# Mutations in an antibody Fv modelled against a YgiT-type zinc finger protein

The starting design is an antibody Fv whose long CDR-H3 lies along a strand and an acidic loop of its target, a YgiT-type zinc finger protein from Enterococcus. All structures are computed rather than measured, and every statement about binding is a prediction from the modelled interface.

Target sequence: MKCNVCKTKMKDATTEIEVLVKGRKVKALNVPAYNCPNCDEIRMDELIEKLVQTYAKGSKEATFDFAEVKPRGVGITLGKK

Starting design: VH: QVQLVQSGAEVKKPGSSVKVSCKASGGTISKKFISWVRQAPGQGLEWMGWILAKIGKTNYAQKFQGRVIITADESSNTAYMELNSLKSEDTAVYYCAKLPRFDLGPDAVTPSQRKSIWGQGTMVTVSS VL: DIVLTQTPLSLPVSLGDQASISCRSSQSLVDEYGNTQLHWYLQKPGQSPKLLIYKVLWRFSGVPDRFSGSGSGTDFTLKISRVEAEDLGVYFCSQTDEGGPPTFGAGTKLELK

Predicted complex (target, then binder):
């Protein structure tokens, strides 16, 4: 994963994100992401972002910890990146 | 919480140059894109360029290419904008700002991505 | 460069009125991630601009829910459901595309009749 601005290799990180679900803000903690060592750019695998959206839609709470949500099935571990 | 504090107002003659400073406190400018935006009296906002201090990368609006120099000094946590060959139409309030940047999908943001931080502005008057 | 055209340029209102401000861009503001990088600011006299709405519809922290944003592609709207005295000032739309220079609309002055 390369930064679109700096063109440097991004580093593995975790981040919190807010998502909007039908006008409701839900915060996801400890979400896998990539950050640029040179600027504030954050990138995320498309599958991880989709999983966060899915978990947020199912959550009744304003905040959930992504690291504590258990994947269903094999989830071909490719989605962890 | 980052604050941006700019240098004071200046009165300049046509043909001269001005250098405005923008000092950050409450956080570093190192990894931030610091933009300069100006506003002529009674007019809208005009983006001039940005700097990414960590690597010294700049991007200038075409209108100002060749006249504007944006620099940063990480040790003093300060960005600078210099505008050369001043004309009366350069009379404006000059702002430094961290503009919002979003690089996730449409329904997701991080707290840092939604930040918008503006200096208080610096009036530069160019008159003979 | 992306041109943002605001209408109206002046919007006289009475307190309690609904207000609607339009911003039209010269090209689509949807980026490669699917974000629509369209934002709204309020600037009061003698102050720097303050962010109200980002990414079309996200309210910035502390912004009352009487402010809402909508639109897609090239046409965007800021609405104020019931104008209060603190809402008076100049509203700007802005775009922050990573591929080109940020630009701003000319502004809409919200003022009392």

Numbering is sequential along each chain. HC and LC mark the antibody's heavy and light chains, and residues without a prefix belong to the target. CDR-H1 and CDR-H2 meet the loops around C6 and C39, while CDR-L1 reaches N4 and R43, and CDR-L2 covers V19 and L20. Each step mutates the incumbent, the best design so far, and is compared with it.

## Step 1. HC K54R and L104E

Together, HC K54R and L104E rank far worse. In the incumbent, HC K54 hydrogen-bonds to the P37 backbone, and HC L104 rests against I42, R43 and M44. The variant cannot be placed reliably. Glutamate may suit that largely greasy patch poorly, although neither mutation is isolated.

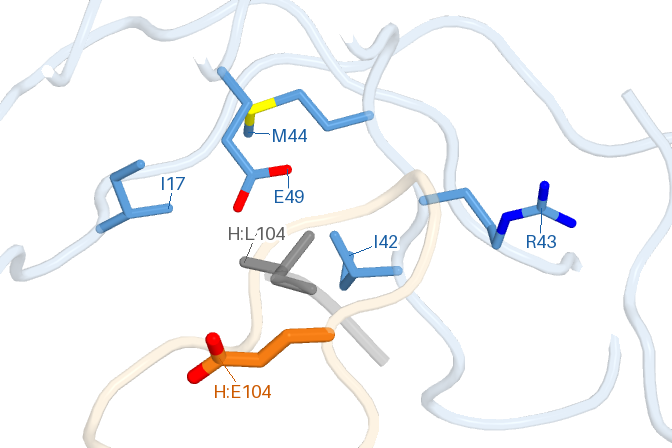
HC L104E overlaid on the earlier pose near I42, R43 and M44, with the old side chain gray, the new one orange and target residues blue. The close-ups each come from a single predicted structure, whose polar contacts are dashed; the description keeps to bonds found in a majority of the models.

## Step 2. HC K31S, D103P and G105N

Combining HC K31S, D103P and G105N is predicted to diminish binding sharply. HC K31 originally lies along P37 to D40, HC D103 hydrogen-bonds to the I42 backbone, and the HC G105 backbone bonds to E49. No dependable pose emerges, perhaps because adding proline and removing glycine reshapes CDR-H3.

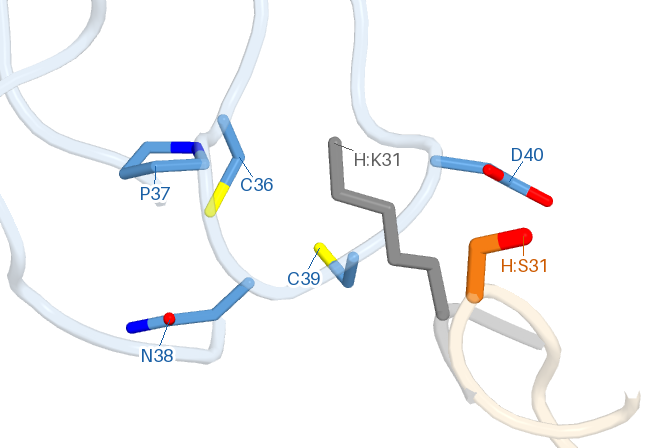
HC K31S overlaid on the earlier pose, beside C36 to D40.

## Step 3. HC G105D

On its own, HC G105D ranks far worse. The backbone bond to E49 gives way to an uncertain pose. Aspartate would bring negative charge toward E49, but since the asparagine variant also ranks poorly, glycine's small size or flexibility may matter too.

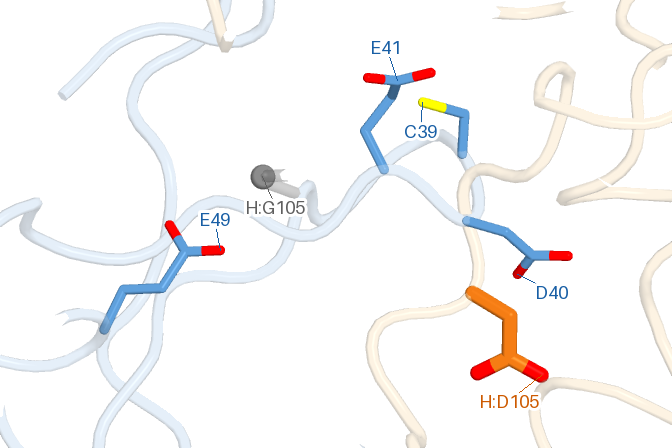
HC G105D overlaid on the earlier pose, with D40, E41 and E49.

## Step 4. HC L52F with LC L57M and R59D

Predicted binding diminishes greatly with HC L52F, LC L57M and LC R59D. In CDR-H2, HC L52 sits against C39, whereas LC L57 and R59 only graze L20 and K25, respectively. A phenyl ring could crowd the cysteine loop, but the variant's placement is too doubtful to show this.

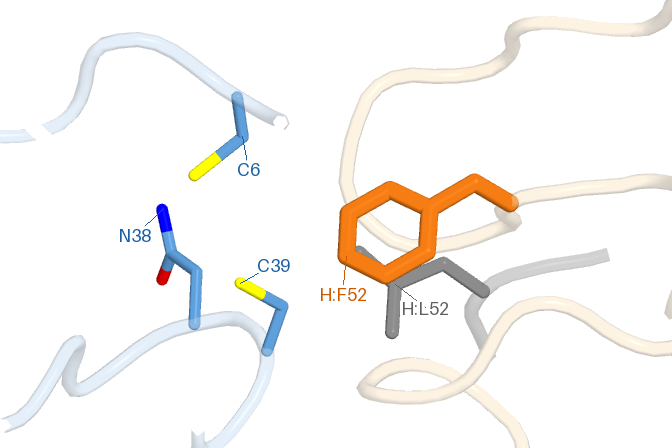
HC L52F with C6, N38 and C39.

## Step 5. HC L52F, L104Q and V109A

The trio HC L52F, L104Q and V109A ranks worse. Besides altering the leucines at C39 and I42 to M44, it trims HC V109, whose backbone pairs with that of E18. The pose is unresolved. Alanine could keep that pairing but favors strands less than valine does.

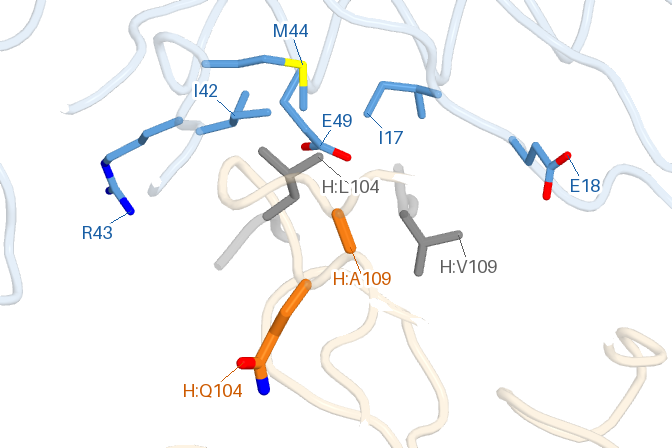
HC L104Q and V109A with I17, E18, I42, R43 and M44.

## Step 6. HC I55Y, L104Y and V109N

A design carrying HC I55Y, L104Y and V109N ranks far worse. HC I55 normally nestles against C6 and N38. The tyrosines may be too bulky, and asparagine may poorly support the pairing with E18, but the new contacts cannot be trusted.

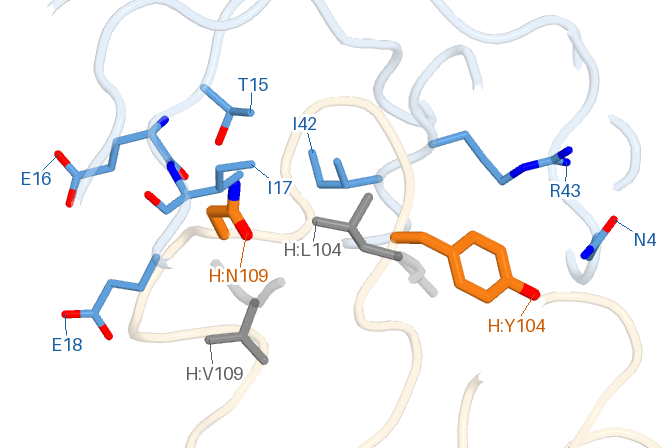
HC L104Y and V109N overlaid on the earlier pose, with I17, E18, I42 and R43.

## Step 7. HC K57D and LC L57F

HC K57D with LC L57F is predicted to diminish binding substantially. The CDR-H2 lysine donates a hydrogen bond to the V5 backbone, which an aspartate side chain cannot do, while the LC leucine merely brushes L20. With no settled pose, that lost donor is only a possible cause.

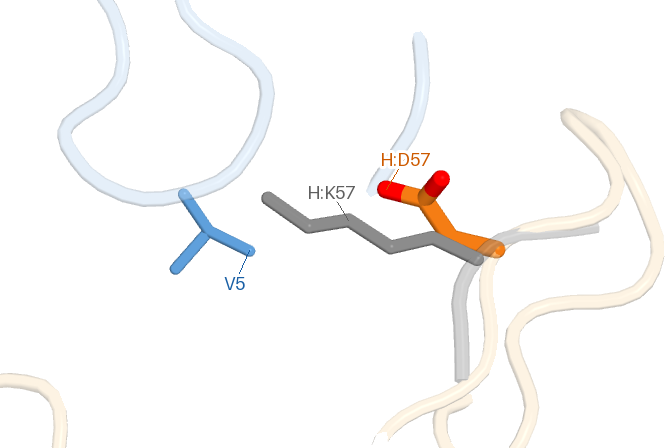
HC K57D overlaid on the earlier pose, next to V5.

## Step 8. HC R101E and P111L

Introducing HC R101E and P111L gives a far worse rank. HC R101 forms a salt bridge with E41, and HC P111 leans on E16. The variant finds no convincing position, plausibly because the charge reversal turns attraction into repulsion, though losing proline may contribute.

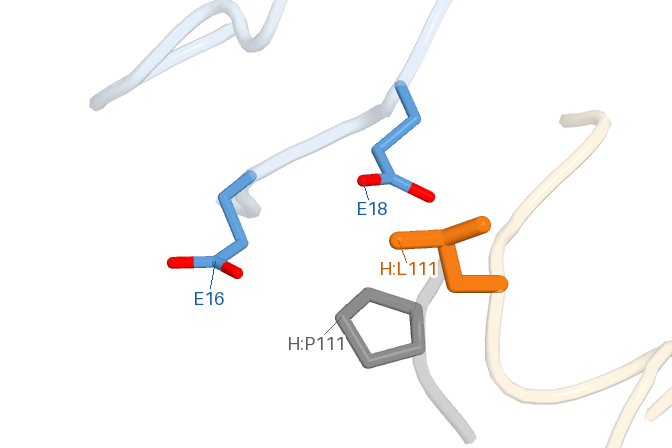
HC P111L overlaid on the earlier pose, near E16 and E18.

## Step 9. HC F33L and L52F with LC Y33W

HC F33L, HC L52F and LC Y33W together rank far worse. HC F33 covers V5 and C39 beside HC L52, and LC Y33 hydrogen-bonds to N4 and R43. The arrangement again becomes uncertain. All three variants containing HC L52F rank worse, but none tests it alone.

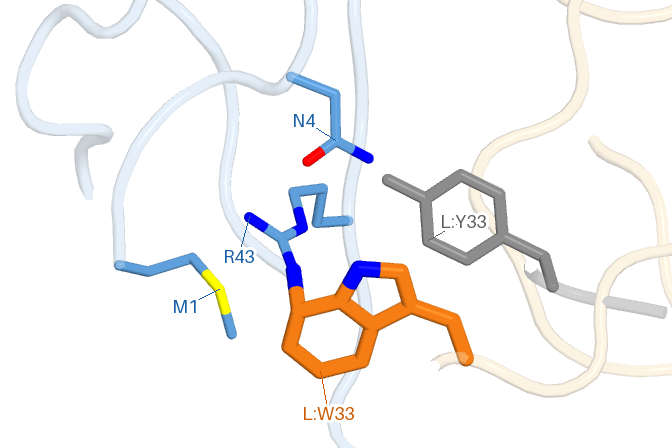
LC Y33W with M1, N4 and R43.

## Step 10. HC D103T

The single mutation HC D103T is predicted to boost binding greatly and is carried forward. Aspartate places a negative charge close to E41. Threonine removes it while keeping the hydrogen bond to the I42 backbone, so relief of repulsion probably explains the gain. The bond from LC E32 to N4 disappears. Unlike the proline of step 2, threonine also retains its backbone NH.

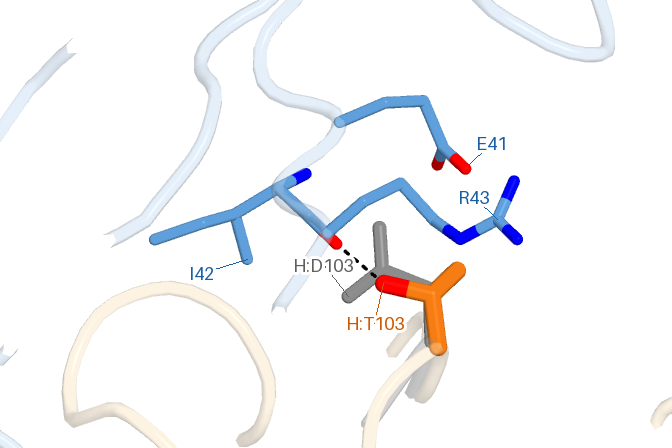
HC D103T with E41, I42 and R43.

## Step 11. HC A108L and LC G100L

With HC A108L and LC G100L, the design ranks better and becomes the incumbent. The CDR-H3 alanine scarcely reaches I17 to V19, whereas leucine fits against I17, V19, E49 and Q53, between strand and helix. LC position 100 has no persistent target contact before or after. Added hydrophobic burial is thus the likelier explanation, though it is not isolated.

Elsewhere, HC K32 gains a salt bridge to D40, while the backbone bonds from HC G105 to E49 and HC D107 to Q53 drop out.

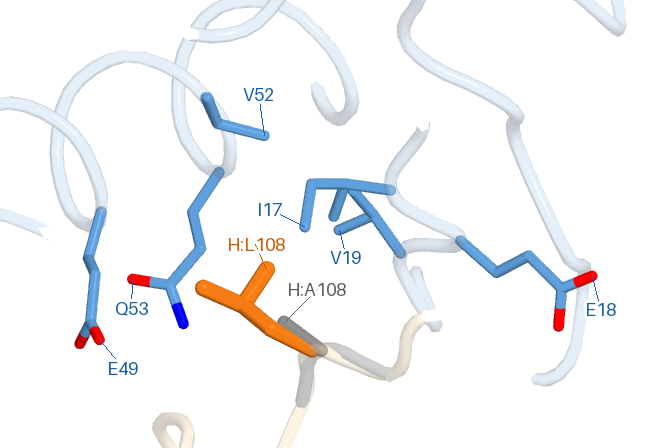
HC A108L with I17, V19, E49, V52 and Q53.

## Step 12. LC P101R

LC P101R leaves predicted binding essentially unchanged and is not retained. Neither residue engages the target consistently from this CDR-L3 position. HC K31 rearranges its contacts and HC K32 loses its bridge to D40, with no evident net effect.

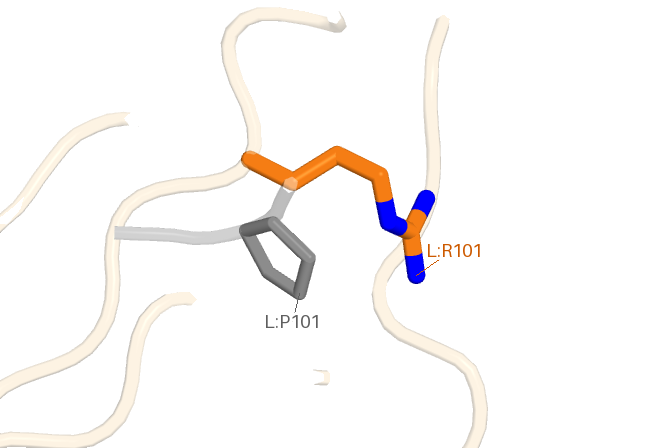
LC P101R, with no target residue close enough to be drawn.

## Step 13. HC T110G and LC W58E

The pair HC T110G and LC W58E ranks far worse. Threonine contacts I42, but glycine only skims E16 and I17. The tryptophan spans E18, V19, L20 and K25, of which glutamate keeps only L20. Lost nonpolar contact at either site could account for the decline, and the bridge from HC K32 to D40 also goes.

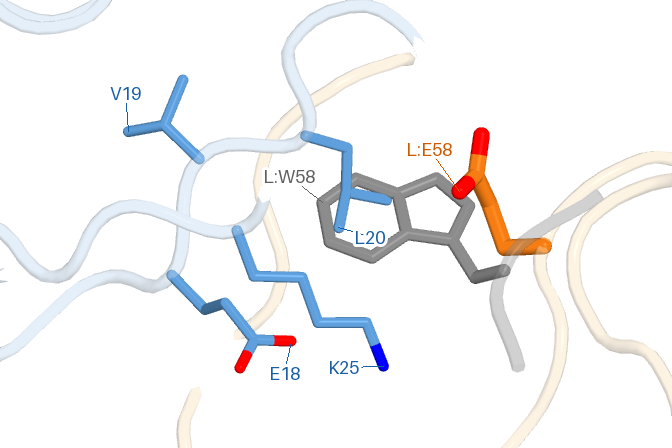
LC W58E with E18, V19, L20 and K25.

## Step 14. LC Y33F

After LC Y33F, the design ranks about the same, and the incumbent stays. Removing the hydroxyl reduces a hydrogen bond with N4 to a glancing contact, suggesting that this bond contributes little.

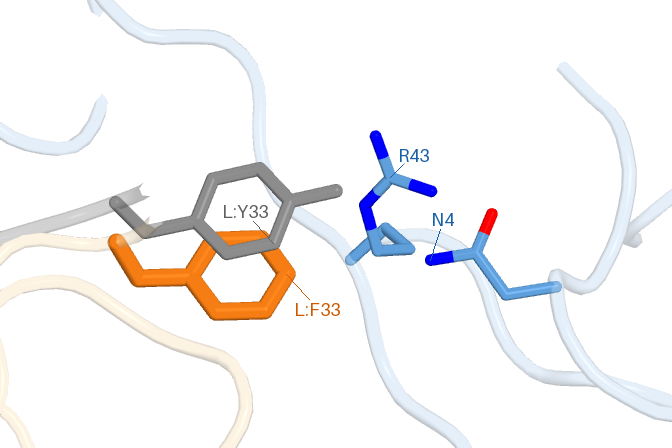
LC Y33F with N4 and R43.

## Step 15. HC K31N and T110Y with LC E98V

HC K31N, HC T110Y and LC E98V are jointly predicted to boost binding, and all are carried forward. Tyrosine extends the threonine's I42 contact to include I17. Valine makes no lasting target contact but removes another negative charge near E41. Asparagine gives up the lysine's hydrogen bonds to C36 and D40 and meets that loop only lightly.

D40 now forms salt bridges with HC K98 and R101 in place of HC K32, while HC P111 loses contact with E16. Broader packing and reduced repulsion are both plausible causes and cannot be separated.

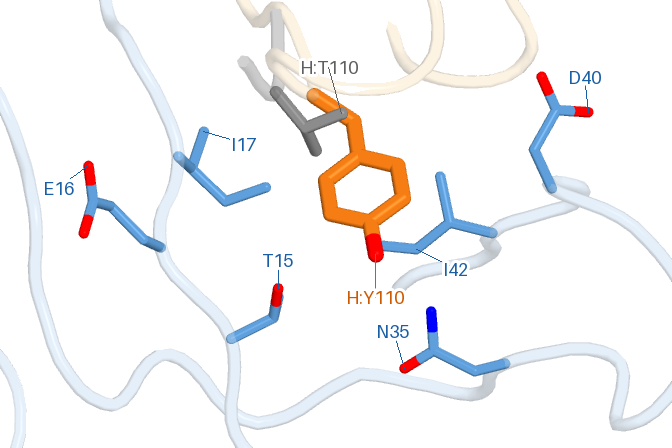
HC T110Y with T15, E16, I17 and I42.

## Step 16. HC F33Y, I55E and L104F

Changing HC F33Y, I55E and L104F at once yields a far worse rank. Tyrosine loses C39 and hardly reaches V5. Glutamate keeps C6 and hydrogen-bonds to N38, while phenylalanine preserves the contacts with I42 to M44. However, HC K54, K57 and K98 lose their bonds to P37, V5 and D40, respectively. The added polarity may unsettle the fit around the cysteine loops.

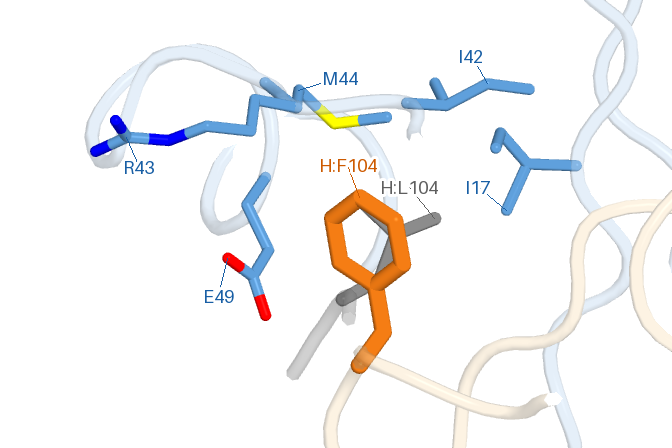
HC L104F with I42, R43 and M44.

## The final design and what the target favors

The best design is that of step 15, which ranks far better than the start and has a confidently modelled interface. It carries HC K31N, D103T, A108L and T110Y with LC E98V and G100L.

Final design: VH: QVQLVQSGAEVKKPGSSVKVSCKASGGTISNKFISWVRQAPGQGLEWMGWILAKIGKTNYAQKFQGRVIITADESSNTAYMELNSLKSEDTAVYYCAKLPRFTLGPDLVYPSQRKSIWGQGTMVTVSS VL: DIVLTQTPLSLPVSLGDQASISCRSSQSLVDEYGNTQLHWYLQKPGQSPKLLIYKVLWRFSGVPDRFSGSGSGTDFTLKISRVEAEDLGVYFCSQTDVGLPPTFGAGTKLELK

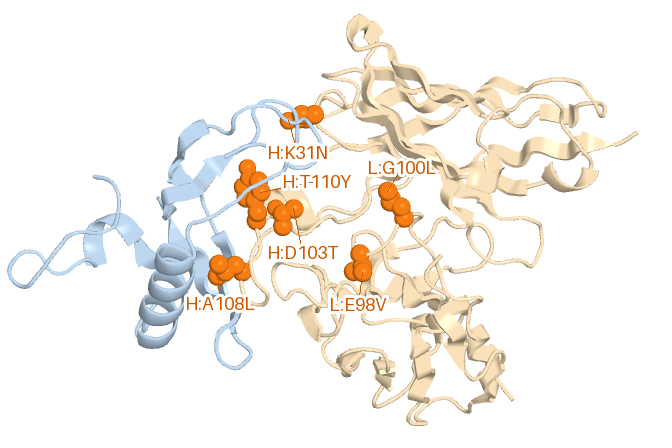
The whole final complex, with the target pale blue, the binder pale orange and side chains that differ from the start as orange spheres.

The predictions favor positive or neutral residues around D40 and E41: HC K98 and R101 for salt bridges, and uncharged HC T103 to bond with the I42 backbone. They favor substantial hydrophobic side chains over I17, V19, L20 and I42, supplied by HC L108, HC Y110 and LC W58. Backbone bonds from HC D107 and V109 secure the target strand, and HC R114 pairs with E18.

Around the cysteine loops, the favored arrangement keeps nonpolar HC F33, L52 and I55, flanked by the hydrogen-bond donors HC K54 and K57. HC G105, whose bond to E49 is present in the final model, is best kept, as is HC L104, although its replacements are only tested in combination. Above all, the predictions argue against negative charge near E41 or E49, and against shrinking the nonpolar contacts or making them polar.